# Antibody Fv variants against a phenylalanine–tRNA ligase domain

The target is the tRNA-binding domain of the phenylalanine–tRNA ligase beta subunit from Anaplasma marginale. The site consists mostly of loops near the two ends of its sequence, which mix acidic and aromatic side chains with exposed backbone.

Target sequence: GQDPAPFVVARVGAVKPHPSADKLKVCEVFDGADHMQVVCGASNVREGMLSVLARCGAVMPNGGPTIVEAVLRGVKSHGMLCSADELGVQGWRAQDSGILDLPSSDYEVGDSFF

Starting Fv: VH: QVQLQESGPGLVKPSETLSLTCTVSGFSIEDRFWHWVRQAPGKGLEWLGVIHGSGGTLYNTPFTSRLTISVDTSKNQFSLKLSSVTAADTAVYYCARKEKGGFAHWGQGTLVTVSS VL: EIVLTQSPDFQSVTPKEKVTITCRASQSVSRQLHWYQQKPDQSPKLLIKHANKLVSGIPSRFSGSGSGTDFTLTINSLEAEDAATYYCQQSYDLPLTFGQGTKLEIK

Co-folded model of the target and the binder:
Amino acid sequence: GQDPAPFVVARVGAVKPHPSADKLKVCEVFDGADHMQVVCGASNVREGMLSVLARCGAVMPNGGPTIVEAVLRGVKSHGMLCSADELGVQGWRAQDSGILDLPSSDYEVGDSFF
Amino acid sequence: QVQLQESGPGLVKPSETLSLTCTVSGFSIEDRFWHWVRQAPGKGLEWLGVIHGSGGTLYNTPFTSRLTISVDTSKNQFSLKLSSVTAADTAVYYCARKEKGGFAHWGQGTLVTVSS
Amino acid sequence: EIVLTQSPDFQSVTPKEKVTITCRASQSVSRQLHWYQQKPDQSPKLLIKHANKLVSGIPSRFSGSGSGTDFTLTINSLEAEDAATYYCQQSYDLPLTFGQGTKLEIK
């Protein structure tokens, strides 16, 4: 069983092209305690970025799915980096499409996003 | 400098709606999360819920049927409405802002008494 | 919901003494545990974040330790102005929760 911290501020480390899917990236993600691999399809993902990780076991808001460990085109993913819409923060207009890009002035790796 | 200040009636009758406003000065409420926390007299602190400046909300489970938090960006304010109040809702109500995990900024608090 | 249990509920202390307050979480909160001081008729004041990070402007006599489920706030040489109620608070999971508080009074 995984830790029940559903939505955590996380740092994106190394970002590599997915070996068999042109639109995907294979990312190292640090959640404040552990490093893990996350496959991400967002165009704005970059090394050094702070974003929101939905950990395995997280139930996405508004009746959304439970996040589970997955294999995406042959590569394991241990969570999901989230967009504003996925987190239910409707009308977050300062955020471009893609995953959340959090300011380091307000967020620290390992904290609950909310 | 960021300041938060609660305002609203200090006395509310049972079964009516408690309504409070937090005015934020020196800082925009957009693109940030804003919290309500309360403290019954002589008791501990209880988190009520959070609103993002864009309007998305999350509420503590016991309050989901009674609590509405809203935002008015034109006035740089966010508000709390708690319906069907009882004496158990008598408390000092605080608005607060998190900064890197902790609640670093608090309003002064306003006592709301629920009494017939 | 994560329950935080503080100990003791109340302590009467002599100035200059070392004071230790504990907070135990019902499940691991990693280092997502913060400490606040609250004086009568005042808002809570953040002292320590992430278990052991002292907030700027807080006297160095305050320190925190712990990870997981067991946490400690220490005041190494109590000052009269430290008479207050102290709360721990976790930010690991929603809902955000506070301990029941520890009241310190001066003898």
């Amino acid at each position: 069983g995984q830790d029940p911290a559903p939505f955590v501020v996380a740092r994106v480390g190394a970002v590599k092209p997915h070996p068999s899917a042109d639109k995907l990236k294979v990312c190292e993600v640090f959640d404040g305690a552990d490093h893990m691999q996350v496959v991400c399809g967002a165009s704005n993902v970059r090394e050094g970025m702070l974003s929101v990780l939905a950990r395995c076991g997280a139930v996405m808001p508004n009746g959304g799915p439970t996040i589970v460990e997955a294999v995406l085109r042959g590569v394991k993913s241990h969570g999901m980096l989230c967009s504003a819409d996925e987190l239910g923060v409707q009308g977050w207009r300062a955020q471009d499409s893609g995953i959340l890009d959090l300011p380091s002035s307000d967020y620290e790796v390992g904290d609950s996003f909310f | 400098q960021v300041q938060l200040q609660e305002s609203g009636p200090g006395l509310v009758k049972p079964s009516e709606t408690l309504s409070l406003t937090c005015t934020v000065s020196g800082f925009s409420i957009e693109d940030r999360f804003w919290h309500w926390v309360r403290q019954a007299p002589g008791k501990g602190l209880e988190w009520l819920g959070v609103i993002h400046g864009s309007g998305g909300t999350l509420y503590n489970t016991p309050f989901t049927s009674r609590l509405t938090i809203s935002v008015d960006t034109s006035k740089n304010q966010f508000s709390l409405k708690l319906s069907s109040v009882t004496a158990a809702d008598t408390a000092v109500y605080y608005c607060a802002r998190k900064e890197k995990g902790g609640f670093a900024h608090w309003g002064q608090g306003t006592l709301v008494t629920v009494s017939s | 919901e994560i329950v935080l249990t503080q100990s003791p509920d109340f302590q009467s202390v002599t100035p200059k003494e070392k004071v230790t307050i504990t907070c135990r979480a019902s499940q691991s909160v990693s280092r997502q545990l913060h400490w606040y001081q609250q004086k009568p008729d005042q808002s809570p004041k953040l002292l320590i974040k992430h278990a052991n990070k002292l907030v700027s402007g807080i006297p160095s006599r305050f320190s925190g330790s712990g990870s997981g489920t067991d946490f400690t706030l220490t005041i190494n040489s109590l000052e009269a102005e430290d008479a207050a109620t102290y709360y721990c608070q976790q930010s690991y999971d929603l809902p955000l929760t506070f301990g029941q508080g520890t009241k310190l009074e001066i003898k």

All structures and effects on binding come from computational prediction, and none is measured. Residues are numbered sequentially along each chain, without an antibody numbering scheme, and binder residues are marked heavy or light. Each candidate is made from and compared with the reference, meaning the best design so far.

## 1. Heavy K98H

Heavy K98, in CDR-H3, only grazes target F114. Histidine here is predicted to impair binding severely, and the starting Fv remains the reference. The variant cannot be placed reliably on the target. So light a contact does not explain the loss, though lysine's charge or reach may matter.

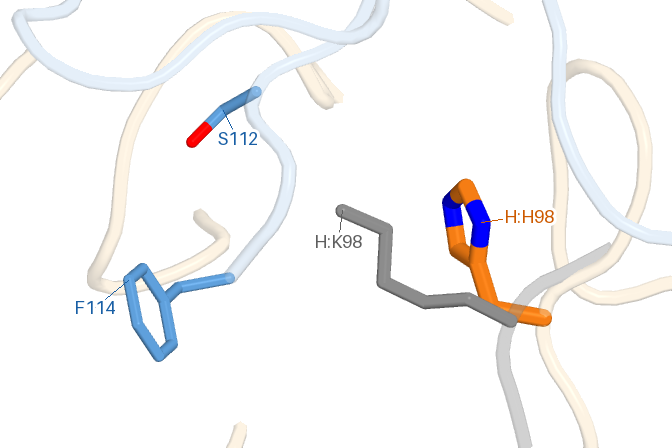
Heavy K98H beside target S112 and F114, with the old side chain in gray, the new one in orange and target residues in blue. These views use one predicted model apiece and draw its polar contacts as dashes; a bond that most other predictions lack is treated as absent in the text.

## 2. Light S30G

Light S30, in CDR-L1, has no consistent contact with the target. The glycine candidate comes out ahead in the prediction and becomes the reference. Light G30 brushes target D3, and nearby light S28 gains a hydrogen bond to that aspartate. Removing the side chain may let the loop settle closer to the target's N-terminal segment.

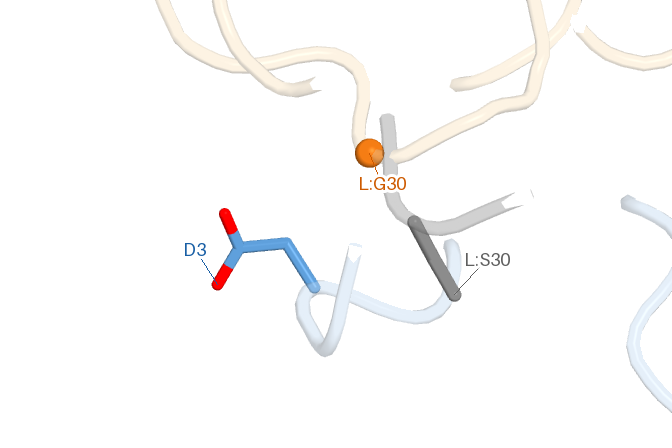
Light S30G with target D3.

## 3. Light Y92I

Light Y92, in CDR-L3, lies against target D3, P4, A5 and P6 and hydrogen-bonds to the P4 backbone. Isoleucine is predicted to destabilize the complex greatly, so tyrosine stays. No dependable binding arrangement emerges. A flat aromatic ring suits a proline-rich surface, and isoleucine, with neither ring nor hydroxyl, probably cannot hold this stretch.

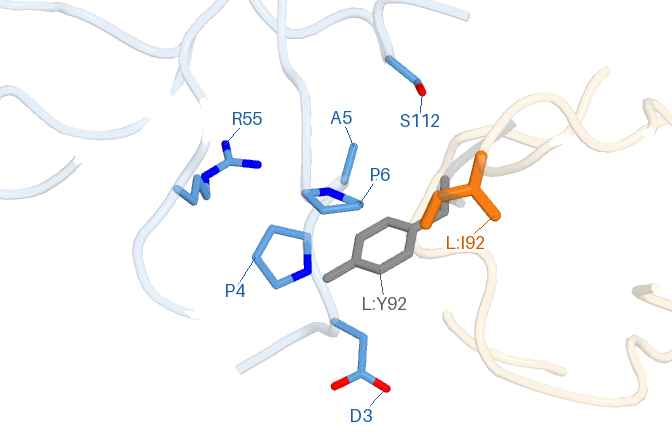
Light Y92I with target D3, P4, A5, P6, R55 and S112.

## 4. Heavy S54W

Heavy S54, in CDR-H2, hydrogen-bonds to the backbone of target Q90. The change to tryptophan is predicted to be deleterious and is dropped. Heavy W54 rests against target A94 instead, and this nonpolar contact apparently does not make up for the lost hydrogen bond.

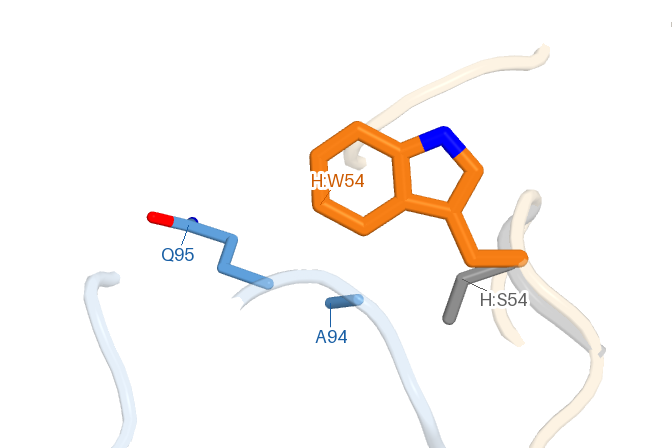
Heavy S54W near target A94 and Q95, with the old binder laid onto the new pose.

## 5. Heavy G56Q

Heavy G56, also in CDR-H2, skims target G88, V89 and Q90. With glutamine, the candidate comes out behind in the prediction, leaving the reference unchanged. The new side chain does pack against target G88 and V89, but the loop may need glycine's small size or backbone freedom more than extra contact.

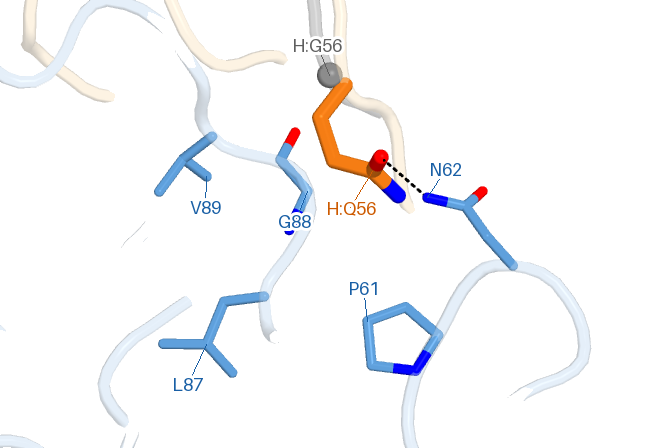
Heavy G56Q near target P61, N62, L87, G88 and V89, with the old binder overlaid on the new pose.

## 6. Heavy K100Y

Heavy K100, in CDR-H3, sits against target D106, and their backbones share a hydrogen bond. Tyrosine is predicted to be strongly deleterious and is not kept. The resulting complex is too uncertain for its contacts to be read. A flexible, positive side chain plausibly suits this acidic loop, whereas a bulky ring may disturb the backbone pairing.

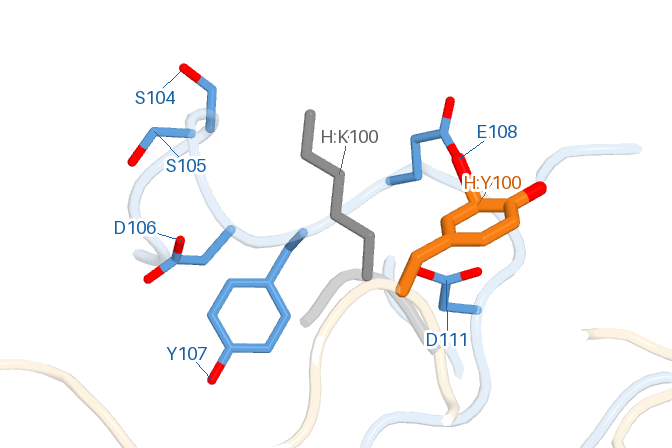
Heavy K100Y with target S104 through E108 and D111.

## 7. Light Q32A

Light Q32, in CDR-L1, hydrogen-bonds to the backbone of target G110 and S112 and leans on D111 and S112. Alanine is predicted to impair binding, so glutamine remains. Only a faint contact with target S112 survives. The likely cost is the loss of the amide that reaches the target backbone.

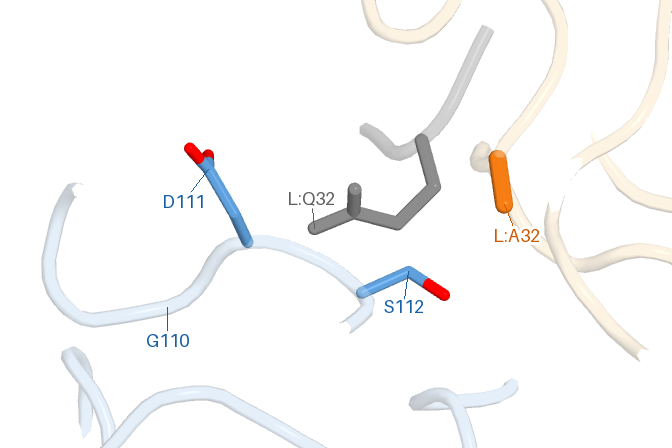
Light Q32A with target G110, D111 and S112.

## 8. Heavy G56N

Asparagine replaces heavy G56, which lightly touches target G88, V89 and Q90. The change is predicted to destabilize the complex and is set aside.

Heavy N56 hydrogen-bonds to the backbone of target L87 and G88, and the binder shifts. Heavy K100 gains contacts with target S104 and S105. Light Q32 trades its bonds to target G110 and S112 for one to V109, and light S28 loses its bond to target D3. Local gains thus seem to be paid for elsewhere. Both amides tried here trail glycine, which suggests that a side chain is hard to accommodate.

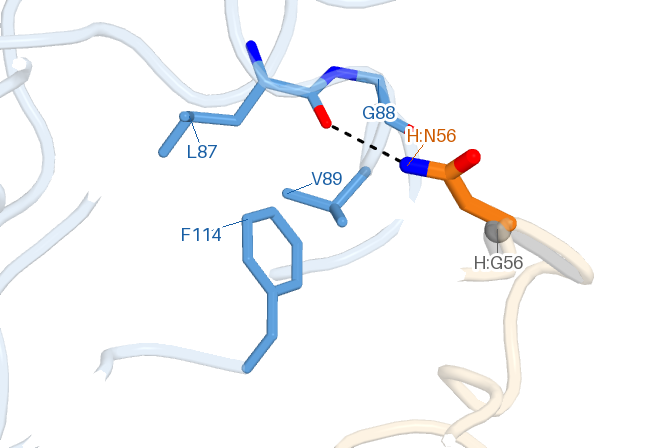
Heavy G56N near target L87, G88, V89 and F114, with the old binder superimposed on the new pose.

## 9. Light L96F

Light L96, in CDR-L3, makes marginal contact with target F114. Phenylalanine comes out behind in the prediction, and leucine is retained. The new ring packs more fully against target F114, so the contacts do not explain the result. It may crowd the junction of the heavy and light domains.

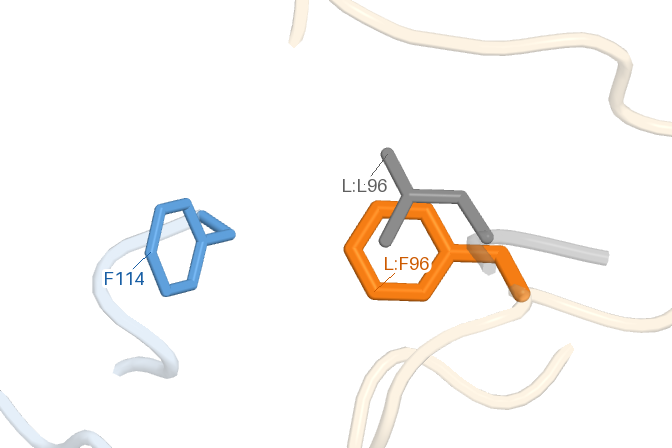
Light L96F with target F114.

## 10. Heavy F33L

Heavy F33, in CDR-H1, nestles among target V89, W92, Y107 and F113. Leucine is predicted to be roughly neutral, and the reference keeps phenylalanine. Heavy L33 still contacts target W92 and F113, while heavy L58 picks up target G88. A smaller hydrophobic side chain appears sufficient for this patch.

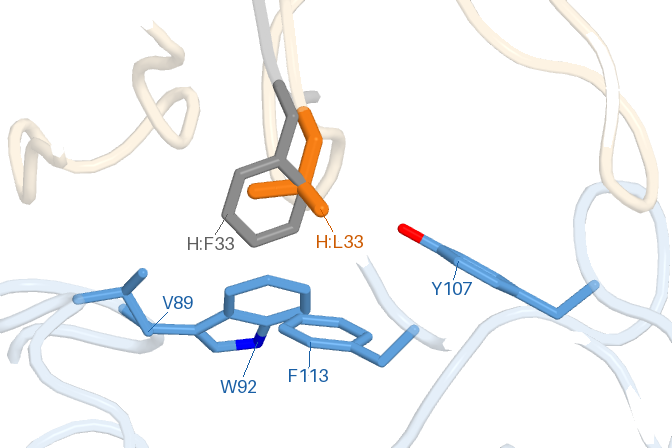
Heavy F33L with target V89, W92, Y107 and F113.

## 11. Heavy K98Q

In the current reference, heavy K98 lies against target F114 and hydrogen-bonds to its backbone. Glutamine is predicted to destabilize the complex severely, so lysine stays. As with histidine, no trustworthy pose results. Both replacements are shorter and largely or wholly uncharged. Target F114 ends the modelled chain, so lysine may be favored by a terminal carboxylate, which would be absent if the chain continues in the full protein.

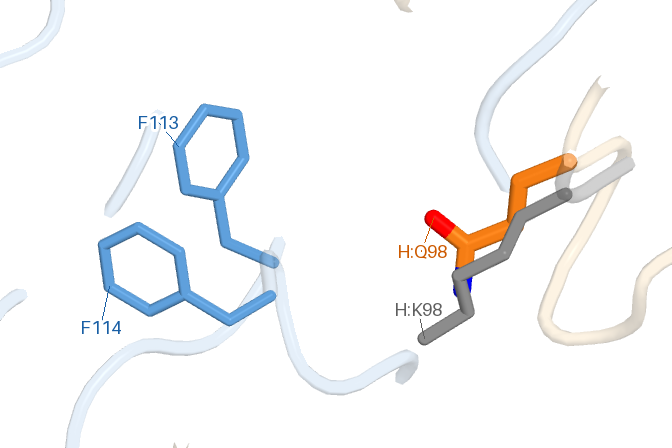
Heavy K98Q with target F113 and F114.

## 12. Light H50Y

Light H50, in CDR-L2, forms a hydrogen bond with target D111. The tyrosine candidate comes out far behind in the prediction and is discarded. Its position on the target is unresolved. Tyrosine can also donate a hydrogen bond, but it is probably too long to do so from the same place.

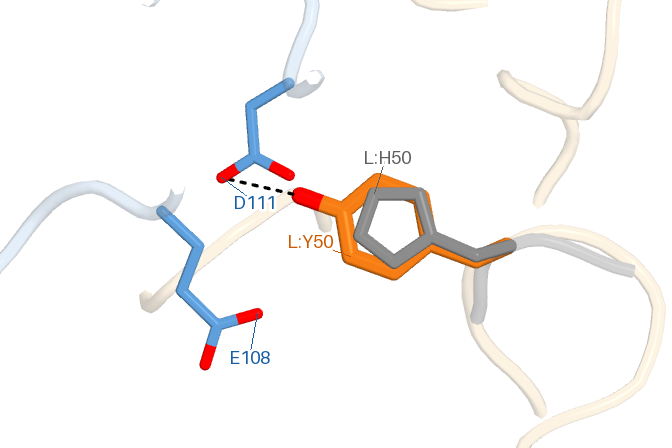
Light H50Y with target E108 and D111.

## 13. Light D93V

Light D93, in CDR-L3, rests on target P6. Valine is predicted to improve binding, and the change joins light S30G in the reference. Light V93 touches the same proline, so the gain probably lies in the chemistry. A nonpolar side chain matches the proline ring better and removes a negative charge facing an acidic site.

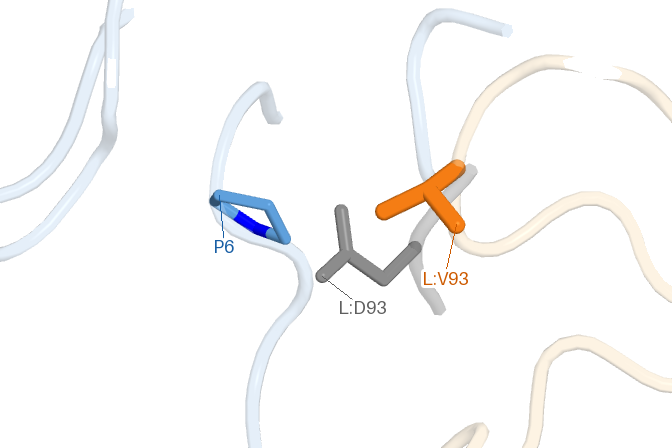
Light D93V with target P6.

## 14. Light L96F

With light V93 in place, light L96 now packs against target F114. Phenylalanine in this setting is predicted to impair binding again and is not adopted. The ring keeps the contact with target F114. Elsewhere, heavy D31 meets target R93, and heavy S54 touches target G91 and bonds to the Q90 backbone. These additions do not account for the outcome, but the repeated result suggests that leucine fits the space better.

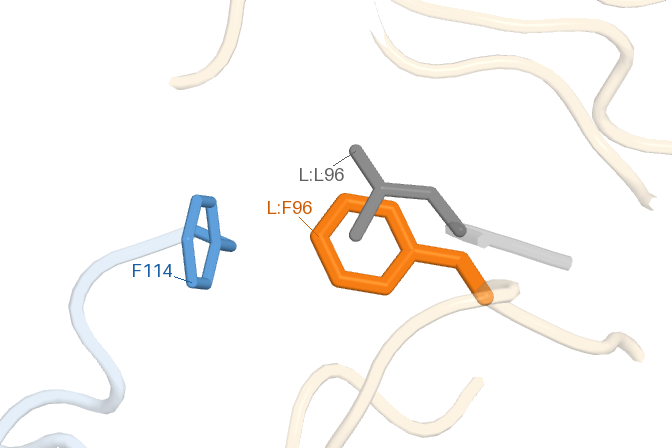
Light L96F beside target F114.

## 15. Heavy E99Q

Heavy E99, in CDR-H3, is just within reach of target S105 and D106. Glutamine is predicted to stabilize the complex and is carried into the reference. Heavy Q99 forms a hydrogen bond to the backbone of target S105. The amide keeps glutamate's shape while adding a donor, and it probably relieves repulsion from target D106.

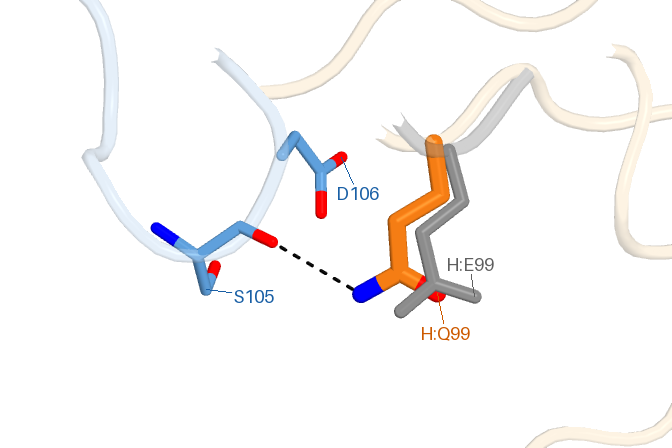
Heavy E99Q with target S105 and D106.

## 16. Light S91D

Light S91, in CDR-L3, hydrogen-bonds through its backbone to target S112. Aspartate is predicted to be deleterious, so serine is kept. Light D91 preserves that bond and presses against target S112, and the heavy G101 backbone gains a bond to target D111. However, light Q32 loses its bond to the target S112 backbone. That loss, or the added negative charge near target D111, may outweigh the gains.

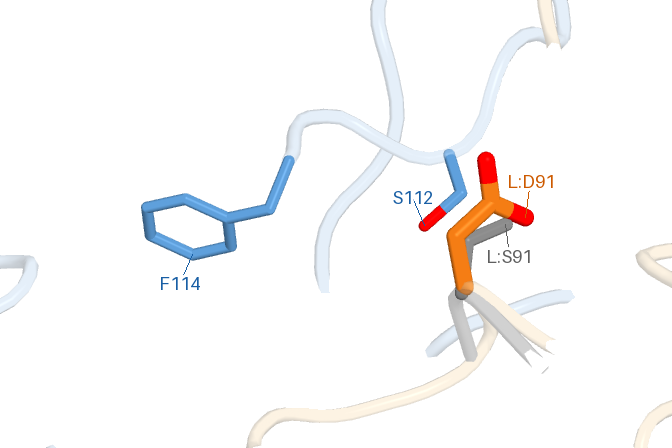
Light S91D with target S112 and F114.

## The best design

The best design carries light S30G + light D93V + heavy E99Q. It comes out far ahead of the starting Fv in the prediction, and its interface is modelled with confidence.

Final Fv: VH: QVQLQESGPGLVKPSETLSLTCTVSGFSIEDRFWHWVRQAPGKGLEWLGVIHGSGGTLYNTPFTSRLTISVDTSKNQFSLKLSSVTAADTAVYYCARKQKGGFAHWGQGTLVTVSS VL: EIVLTQSPDFQSVTPKEKVTITCRASQSVGRQLHWYQQKPDQSPKLLIKHANKLVSGIPSRFSGSGSGTDFTLTINSLEAEDAATYYCQQSYVLPLTFGQGTKLEIK

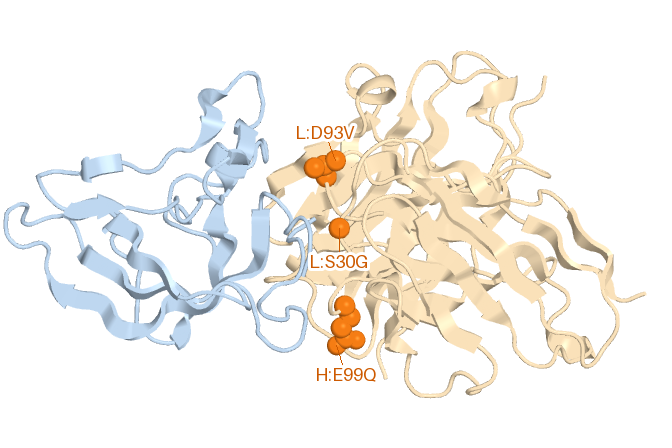
The whole final complex, with the target in pale blue, the binder in pale orange and side chains that differ from the start as orange spheres.

## What this target wants from a binder

The predictions depend most on four of the tested positions. They favor lysine at heavy 98 by target F114, lysine at heavy 100 along target D106, histidine at light 50 bonding to target D111, and tyrosine at light 92 across target P4 to P6. Heavy R32 and R97 also form modelled salt bridges with target D106, though neither is varied.

Along the target's exposed backbone, the predictions favor neutral hydrogen-bonding residues: light Q32, heavy Q99 and heavy S54. At nonpolar spots they favor moderate size, with light V93 on target P6 and light L96 on target F114. Heavy 33 accepts either phenylalanine or leucine, and glycine is preferred at light 30 and heavy 56.

The predictions disfavor acidic side chains at light 91, light 93 and heavy 99, as well as added bulk at heavy 54, heavy 56, light 50 and light 96, even where the larger residue makes new contacts.